Mutating an antibody Fv against a bacterial transposase

The target is a bacterial IS200/IS605 family transposase.

Target sequence (residues without a VH or VL label belong here): MVLDKNTHSVFSINIHIVFCIKYRRKVLNDTISERLKDIFKKIAPKYDIILTDWEHDTDHIHMLIRMSPKTELSKFINAYKSASSRLIKKDFPSIKSMLWKESFWSRSYLAISVGGAPIEVVKKYIENQGKQR

Starting Fv, numbered sequentially along each chain: VH: EVQLVESGGGLVQPGGSLRLSCAASGYTFSDGIIHWVRQAPGKGLEWIGGIIPVMGASIFSPKFKGRFTISADTSKNTAYLQMNSLRAEDTAVYYCARSYYLNPFDYWGQGTLVTVSS VL: DIQMTQSPSSLSASVGDRVTITCRASSSSSNIYVHWYQQKPGKAPKLLIYSNNNLQSGVPSRFSGSRSGTDFTLTISSLQPEDFATYYCQQSSSTSFRRTFGQGTKVEIK

Predicted structure:
Amino acid sequence: MVLDKNTHSVFSINIHIVFCIKYRRKVLNDTISERLKDIFKKIAPKYDIILTDWEHDTDHIHMLIRMSPKTELSKFINAYKSASSRLIKKDFPSIKSMLWKESFWSRSYLAISVGGAPIEVVKKYIENQGKQR
Amino acid sequence: EVQLVESGGGLVQPGGSLRLSCAASGYTFSDGIIHWVRQAPGKGLEWIGGIIPVMGASIFSPKFKGRFTISADTSKNTAYLQMNSLRAEDTAVYYCARSYYLNPFDYWGQGTLVTVSS
Amino acid sequence: DIQMTQSPSSLSASVGDRVTITCRASSSSSNIYVHWYQQKPGKAPKLLIYSNNNLQSGVPSRFSGSRSGTDFTLTISSLQPEDFATYYCQQSSSTSFRRTFGQGTKVEIK
């Protein structure tokens, strides 16, 4: 188990995140996925987030991250979705016609804690529908 | 009382396609991950991939990405493995199994045989 | 990806013998967990040990698991006739989505 440290504790917080393309439009390829990953890696350090795994299919992305107790995960997700949606449309304008009303990300996403004890992993998912939870 | 039952195996020619089904019962289907594992005759276990049914989100071993797809129908408590461009080396018994993330595969189906002959 | 190298590929032992099977991970990460499965001919695998050293319910106490560095071990303290089977390790990790199986160890009773 890899343990991260800060001034007050030793911890390991691992989160599995899934983002889906709006209405599951099949817009992702290896090139777009790599650009999305690059954007993720540029933004994540500001939030004390380390990307540990990344896998895509044509309409969704799996991310595995390590974070600290002080990480504002919701704030990171909002910042990443906003920036990545804008930048991908700029970098790959042809995808706009493949999207529903040029909307890139679905509002809903999955975020599940995947801790160091596999038996007691608590499965949760979070729907972001423009309302705060 | 958790049960997983695979179906849809059979004989197929090289280059063909086949869809396998994994019918689940005895638990809340949307809570677990369904995995597909294959075993060629006389060989070991090989993980193909898995799906999070509530999100319709699948992930694959790199070996199978592109040729195989995994899907789920939560209204039928069933996961599917769609196999395309089949080769003789894909001849195997195909199992489905359940887990929660890092947890082991605690329930397995009985397996279904796929034979790719030429 | 984390590769699991399982050894031996097969062994023969007598009833009552102590049997040890090892899986070696290609990475030294402490985030790796190993599960052990038993498979009898014509049957699906059955979970024995999870998360390195936890005994699954209903599994005899002669089975145990341990970890030392990158080596993960399944031990059968006193082999019984019903333990004739093939054994597989499987890794899972908090830093990778993928699962990897060892190649298997066939245990034959003399």

All the structures and binding effects below are computed predictions, not measurements.

Round 1 is VH D31Y + VH G56K + VH I59R, and if I had to sum up the prediction, it'd be "much worse". Originally, VH G56 hydrogen-bonds through its backbone to target R24, VH I59 rests against H62, and VH D31 has no stable partner. The variant can't be placed reliably, so I can't single out a cause. The starting design remains the current lead.

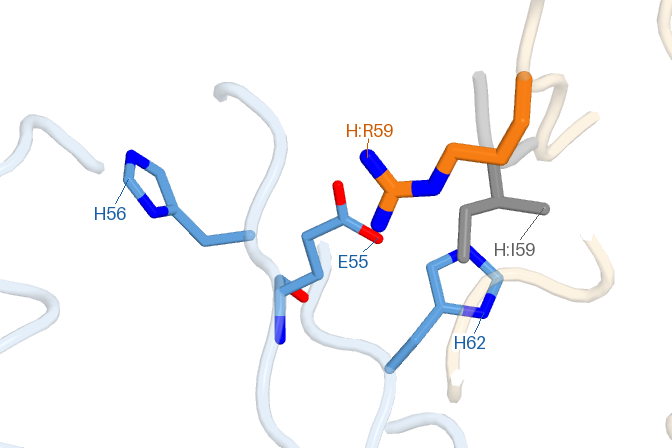
VH I59R near target E55, H56 and H62, with the old side chain gray, the new one orange and target residues blue. Only one of the repeated predictions is pictured each time, with dashes for its possible hydrogen bonds; the discussion ignores those that don't recur across predictions.

Round 2, VH G32L + VH Y101A + VL S29R, gets annotated as probably neutral. Shrinking VH Y101 in CDR-H3 loses target I112 but keeps V114, and the loop also gives up contacts with P118 and I119. The other mutated positions stay off the target. The full tyrosine seems dispensable here, but the lead is unchanged.

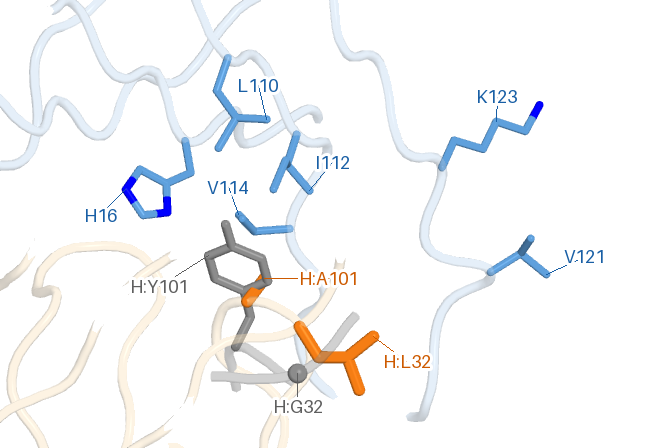
VH Y101A and VH G32L, with target H16, L110, I112 and V114.

In round 3, VH S58R + VL F97M + VL R98K makes the Fv a better predicted binder than the current lead. VH R58 in CDR-H2 keeps serine's backbone hydrogen bonds to target H60 and H62 and adds salt bridges to D57 and D59, despite the positive R24 nearby. In CDR-L3, VL M97 covers much the same patch as phenylalanine, including H16, H62 and L64, and VL K98 preserves the salt bridge to E55. I suspect the new charge pairing helps, though it isn't isolated. All three mutations carry forward.

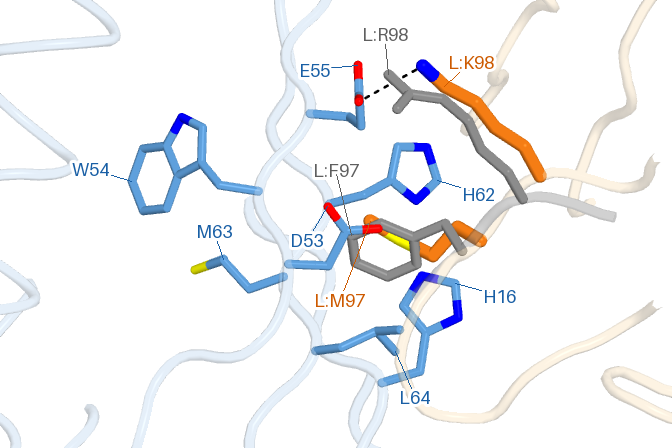
VL F97M and VL R98K, with target H16, D53, E55, H62 and L64.

Round 4: given VH I59R + VL S94F + VL M97L, the model expects essentially unaltered binding. VH R59 turns a simple contact with target E55 into salt bridges with D53 and E55, and VL F94 reaches beyond N14 to V114. But VL L97 keeps only H16 and L64, losing the backbone hydrogen bond to D53. Gains and losses may cancel, and the lead stays.

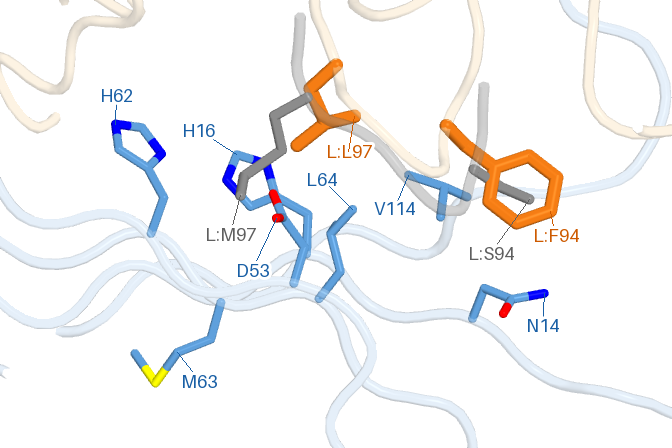
VL M97L and VL S94F, with target N14, H16, D53, L64 and V114.

In round 5, predicted binding strength for VH Y101L + VH L102F + VL M97R is far below the current lead's. The original VH residues touch target I112 and V114, while VL M97 lies among H16, H62 and L64. Burying an arginine there could be costly, but with no trustworthy model of the complex, that's a guess. I don't keep any of it.

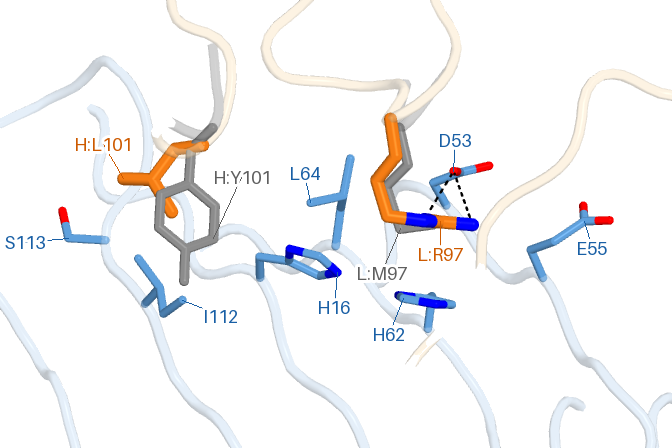
VL M97R and VH Y101L, with target H16, H62, L64 and I112.

With VH V54T + VH A57Y + VH I59A in round 6, the Fv is predicted to grip the target far worse. In the lead, these CDR-H2 residues graze target I126, sit against V18 and touch E55, respectively. Tyrosine may not fit alanine's space, but again no dependable binding position emerges. The lead holds.

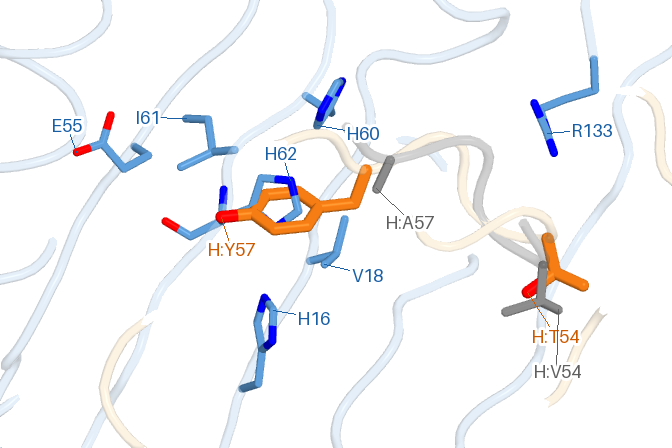
VH A57Y and VH V54T laid onto the earlier design's pose, near target V18, H60 and H62.

Round 7 is VH P53S + VH R58L + VL N31Y, and my summary of the prediction is "much worse". VH L58 retains the backbone hydrogen bonds but can't form salt bridges with target D57 and D59, a likely cost. VH position 53 remains out of contact. VL Y31 newly reaches V2, G116 and A117, which doesn't rescue the combination, so the lead stays.

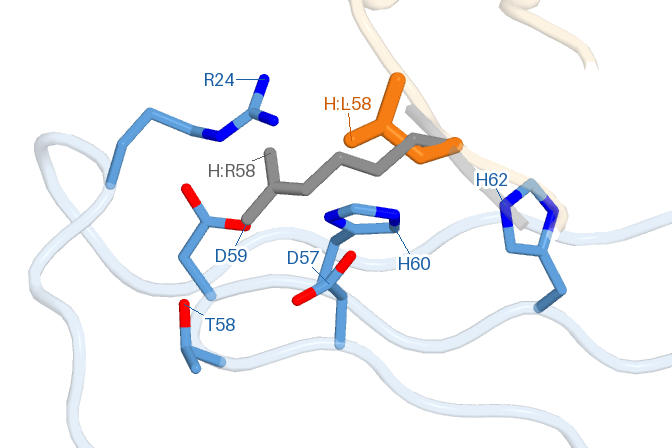
VH R58L, with target R24, D57, D59, H60 and H62.

Round 8, VH P53A + VH R58F + VL S94Y, is annotated as probably a worse binder. VH F58 lies against target D57 and H60 without pairing with either aspartate. VL Y94 adds V114, G115 and a backbone hydrogen bond to T52, while VH A53 touches nothing steadily. The missing charge is again my suspect, although this round and the previous one both also remove VH P53. Nothing carries forward.

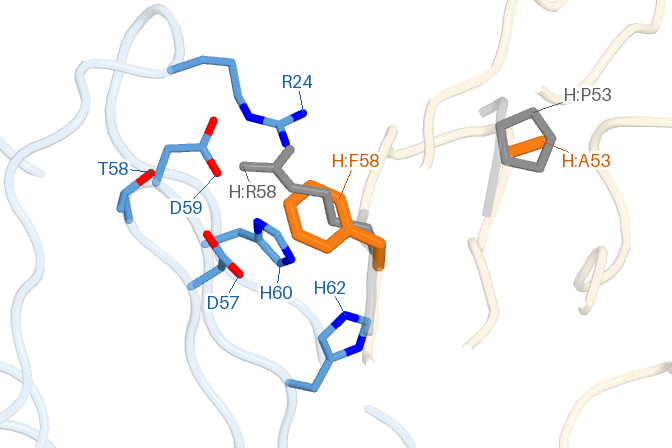
VH R58F and VH P53A, with target R24, D57, D59 and H60.

In round 9, VH M55I + VL S94M + VL M97N yields a poorer predicted binder than the current lead. VH I55 adds target V18 and C20 to Y109 and L110, and VL M94 adds V114. VL N97, however, lets go of D53, E55 and H62. Leucine lost those too in a neutral round, so asparagine's polarity may be part of the trouble. The lead is unchanged.

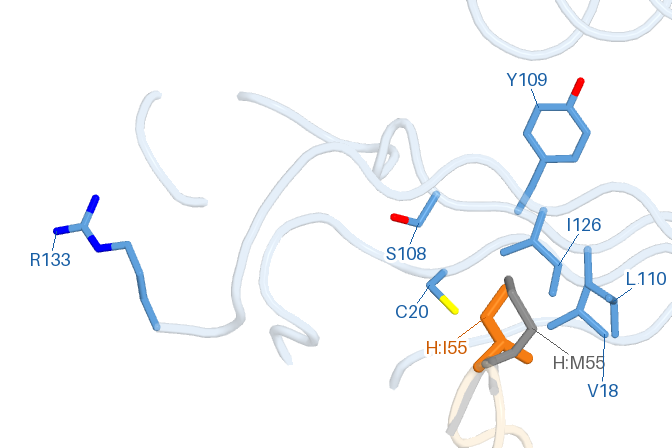
VH M55I, with target V18, C20, Y109 and L110.

Round 10: given VH I59L + VH L102V + VL M97E, the model expects sharply diminished binding. VL E97 hydrogen-bonds to target H16 and H62, but brings a negative charge near D53 and E55, and stripping water from a carboxylate is expensive. The shorter VH V102 only brushes V114, while VH L59 adds H62. Either the charge or the shortening could hurt, and the lead stands.

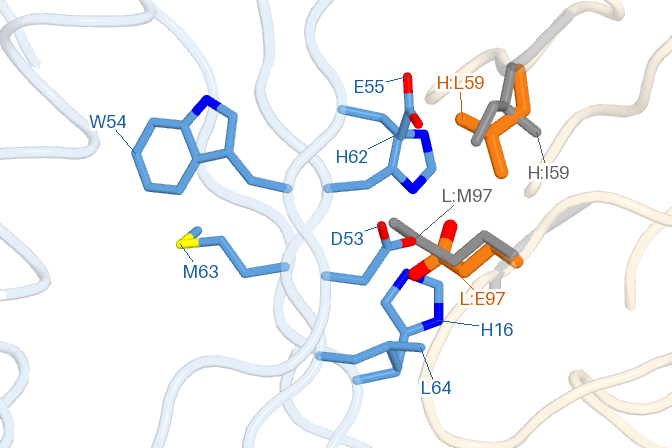
VL M97E and VH I59L, with target H16, D53, E55, H62 and L64.

In round 11, predicted binding strength for VL S30V + VL S94L is higher than the current lead's. VL L94 keeps serine's contact with target N14, reaches the hydrophobic V114 and gains a backbone hydrogen bond to T52. CDR-H2 also picks up contacts with V18, H60 and H62. VL position 30 has no steady partner either way, so leucine is the likelier contributor. Both mutations join the lead.

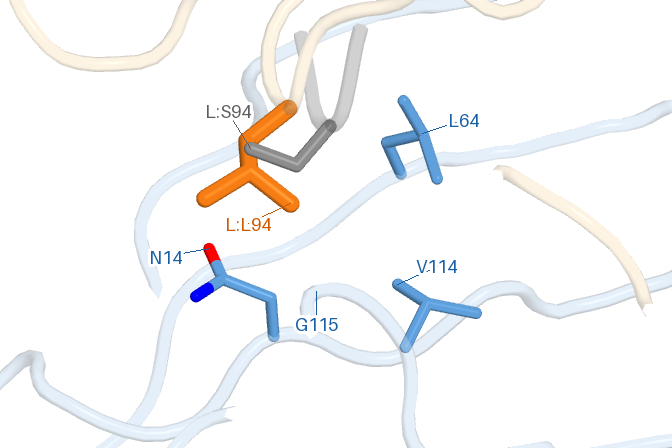
VL S94L, with target N14, L64, V114 and G115.

With VH M55I + VH R58S + VL S96T in round 12, the predicted grip is much worse. Returning VH R58 to serine removes the salt bridges to target D57 and D59, this time with VH P53 intact, which strengthens the case for arginine. VH I55 trades Y109 for C20, and VL T96 turns a glancing contact with D53 into a hydrogen bond. I keep the lead.

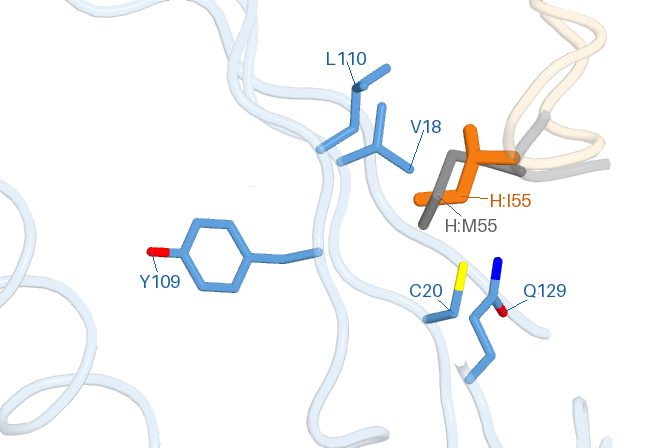
VH M55I, with target V18, C20, Y109 and L110.

Round 13 is VH Y101M + VL S96D, and in a word the prediction is "worse". VH M101 keeps target H16, I112 and V114 but loses L110, and CDR-H2 sheds its recent gains. VL D96 puts a negative charge beside D53. Since alanine at VH 101 was tolerated earlier, I lean toward repulsion as the explanation. Neither mutation is kept.

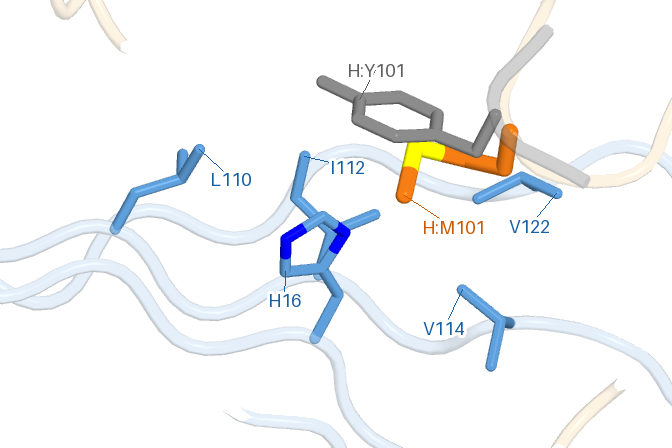
VH Y101M, with target H16, L110, I112 and V114.

Round 14, VH R58Y + VH L102I + VL L94Y, gets annotated as probably a much worse binder. VH Y58 offers target D57 a hydrogen bond in place of the salt bridges, and VH I102 hardly reaches V114. VL Y94 spreads onto M1 and G115 but loses the backbone bond to T52. Several plausible costs come together here, and the lead stays.

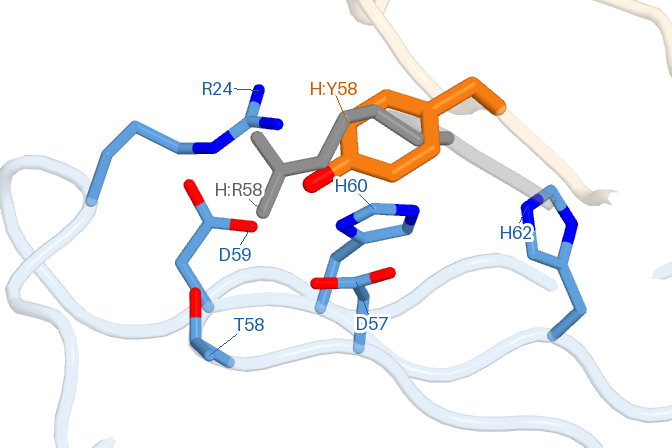
VH R58Y, with target R24, D57, D59, H60 and H62.

In round 15, VH I33M + VH G56E + VL M97F gives a better predicted binder than the current lead. VL F97 touches the same target residues as methionine, perhaps filling the space between the histidines and L64 more snugly. VH E56 keeps the backbone bond to R24 with no new salt bridge, and VH position 33 stays out of contact. VH L102 gains L64, but a few other contacts disappear, so contacts alone don't explain the result. All three carry forward.

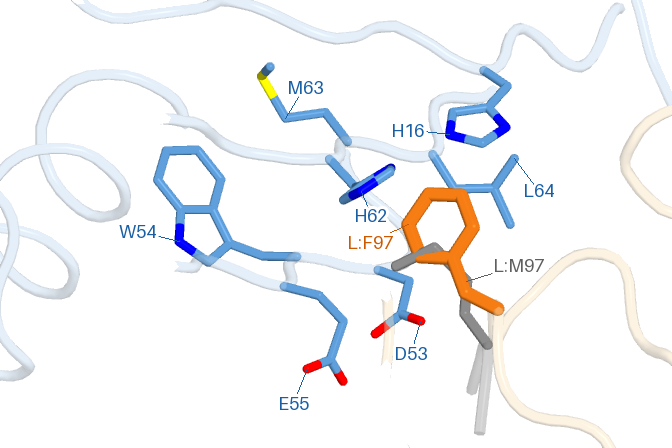
VL M97F, with target H16, D53, H62, M63 and L64.

Round 16: given VH Y100H + VH N103D + VL F97D, the model expects greatly diminished binding. VL D97 hydrogen-bonds to target H16 and H62, but loses E55 and M63 and sits close to the like-charged D53, echoing the glutamate variant. VH D103 loses I119, and VH H100 loses tyrosine's faint contacts with I112 and K124. The lead is unchanged.

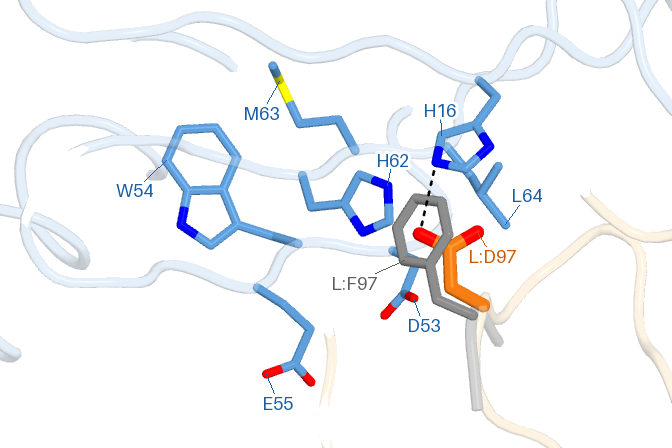
VL F97D, with target H16, D53, E55, H62 and L64.

The best design overall is the round 15 lead, predicted to bind far better than the start and with a confidently modelled interface. Its net changes are VH I33M + VH G56E + VH S58R + VL S30V + VL S94L + VL R98K.

Final Fv: VH: EVQLVESGGGLVQPGGSLRLSCAASGYTFSDGMIHWVRQAPGKGLEWIGGIIPVMEARIFSPKFKGRFTISADTSKNTAYLQMNSLRAEDTAVYYCARSYYLNPFDYWGQGTLVTVSS VL: DIQMTQSPSSLSASVGDRVTITCRASSSSVNIYVHWYQQKPGKAPKLLIYSNNNLQSGVPSRFSGSRSGTDFTLTISSLQPEDFATYYCQQSSLTSFKRTFGQGTKVEIK

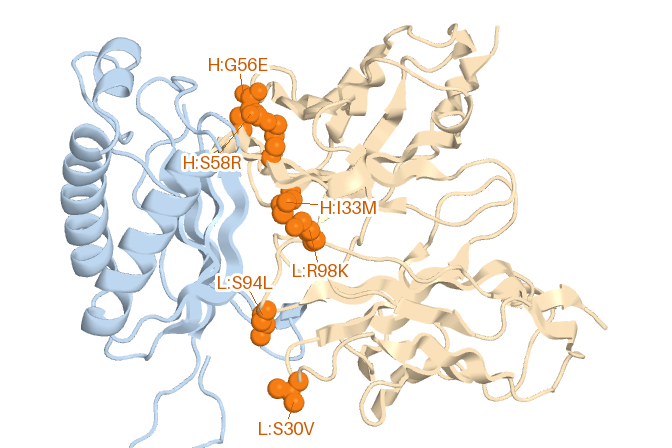
The whole final complex, with the target pale blue, the binder pale orange and side chains that differ from the start as orange spheres.

So what does this target want? Mutations always came in groups, so the advice is inferred. The predictions favor arginine at VH 58, pairing with target D57 and D59 while its backbone bonds to H60 and H62. They favor a large nonpolar residue, phenylalanine or methionine, at VL 97 against H16, H62 and L64, a positive residue at VL 98 for E55, and leucine at VL 94 near N14. The surface formed by target V18, Y109, L110, I112 and V114 is served by hydrophobic side chains at VH 52, 55, 57, 101 and 102, with some apparent latitude at 101.

The predictions argue against removing VH R58, putting acids at VL 96 or 97 near target D53, and using arginine or asparagine at VL 97. Tyrosine at VL 94 and replacements for VH M55, A57 or L102 also appear only in losing combinations. Extra contacts alone are a poor guide, since several variants gain them and are still predicted to bind worse.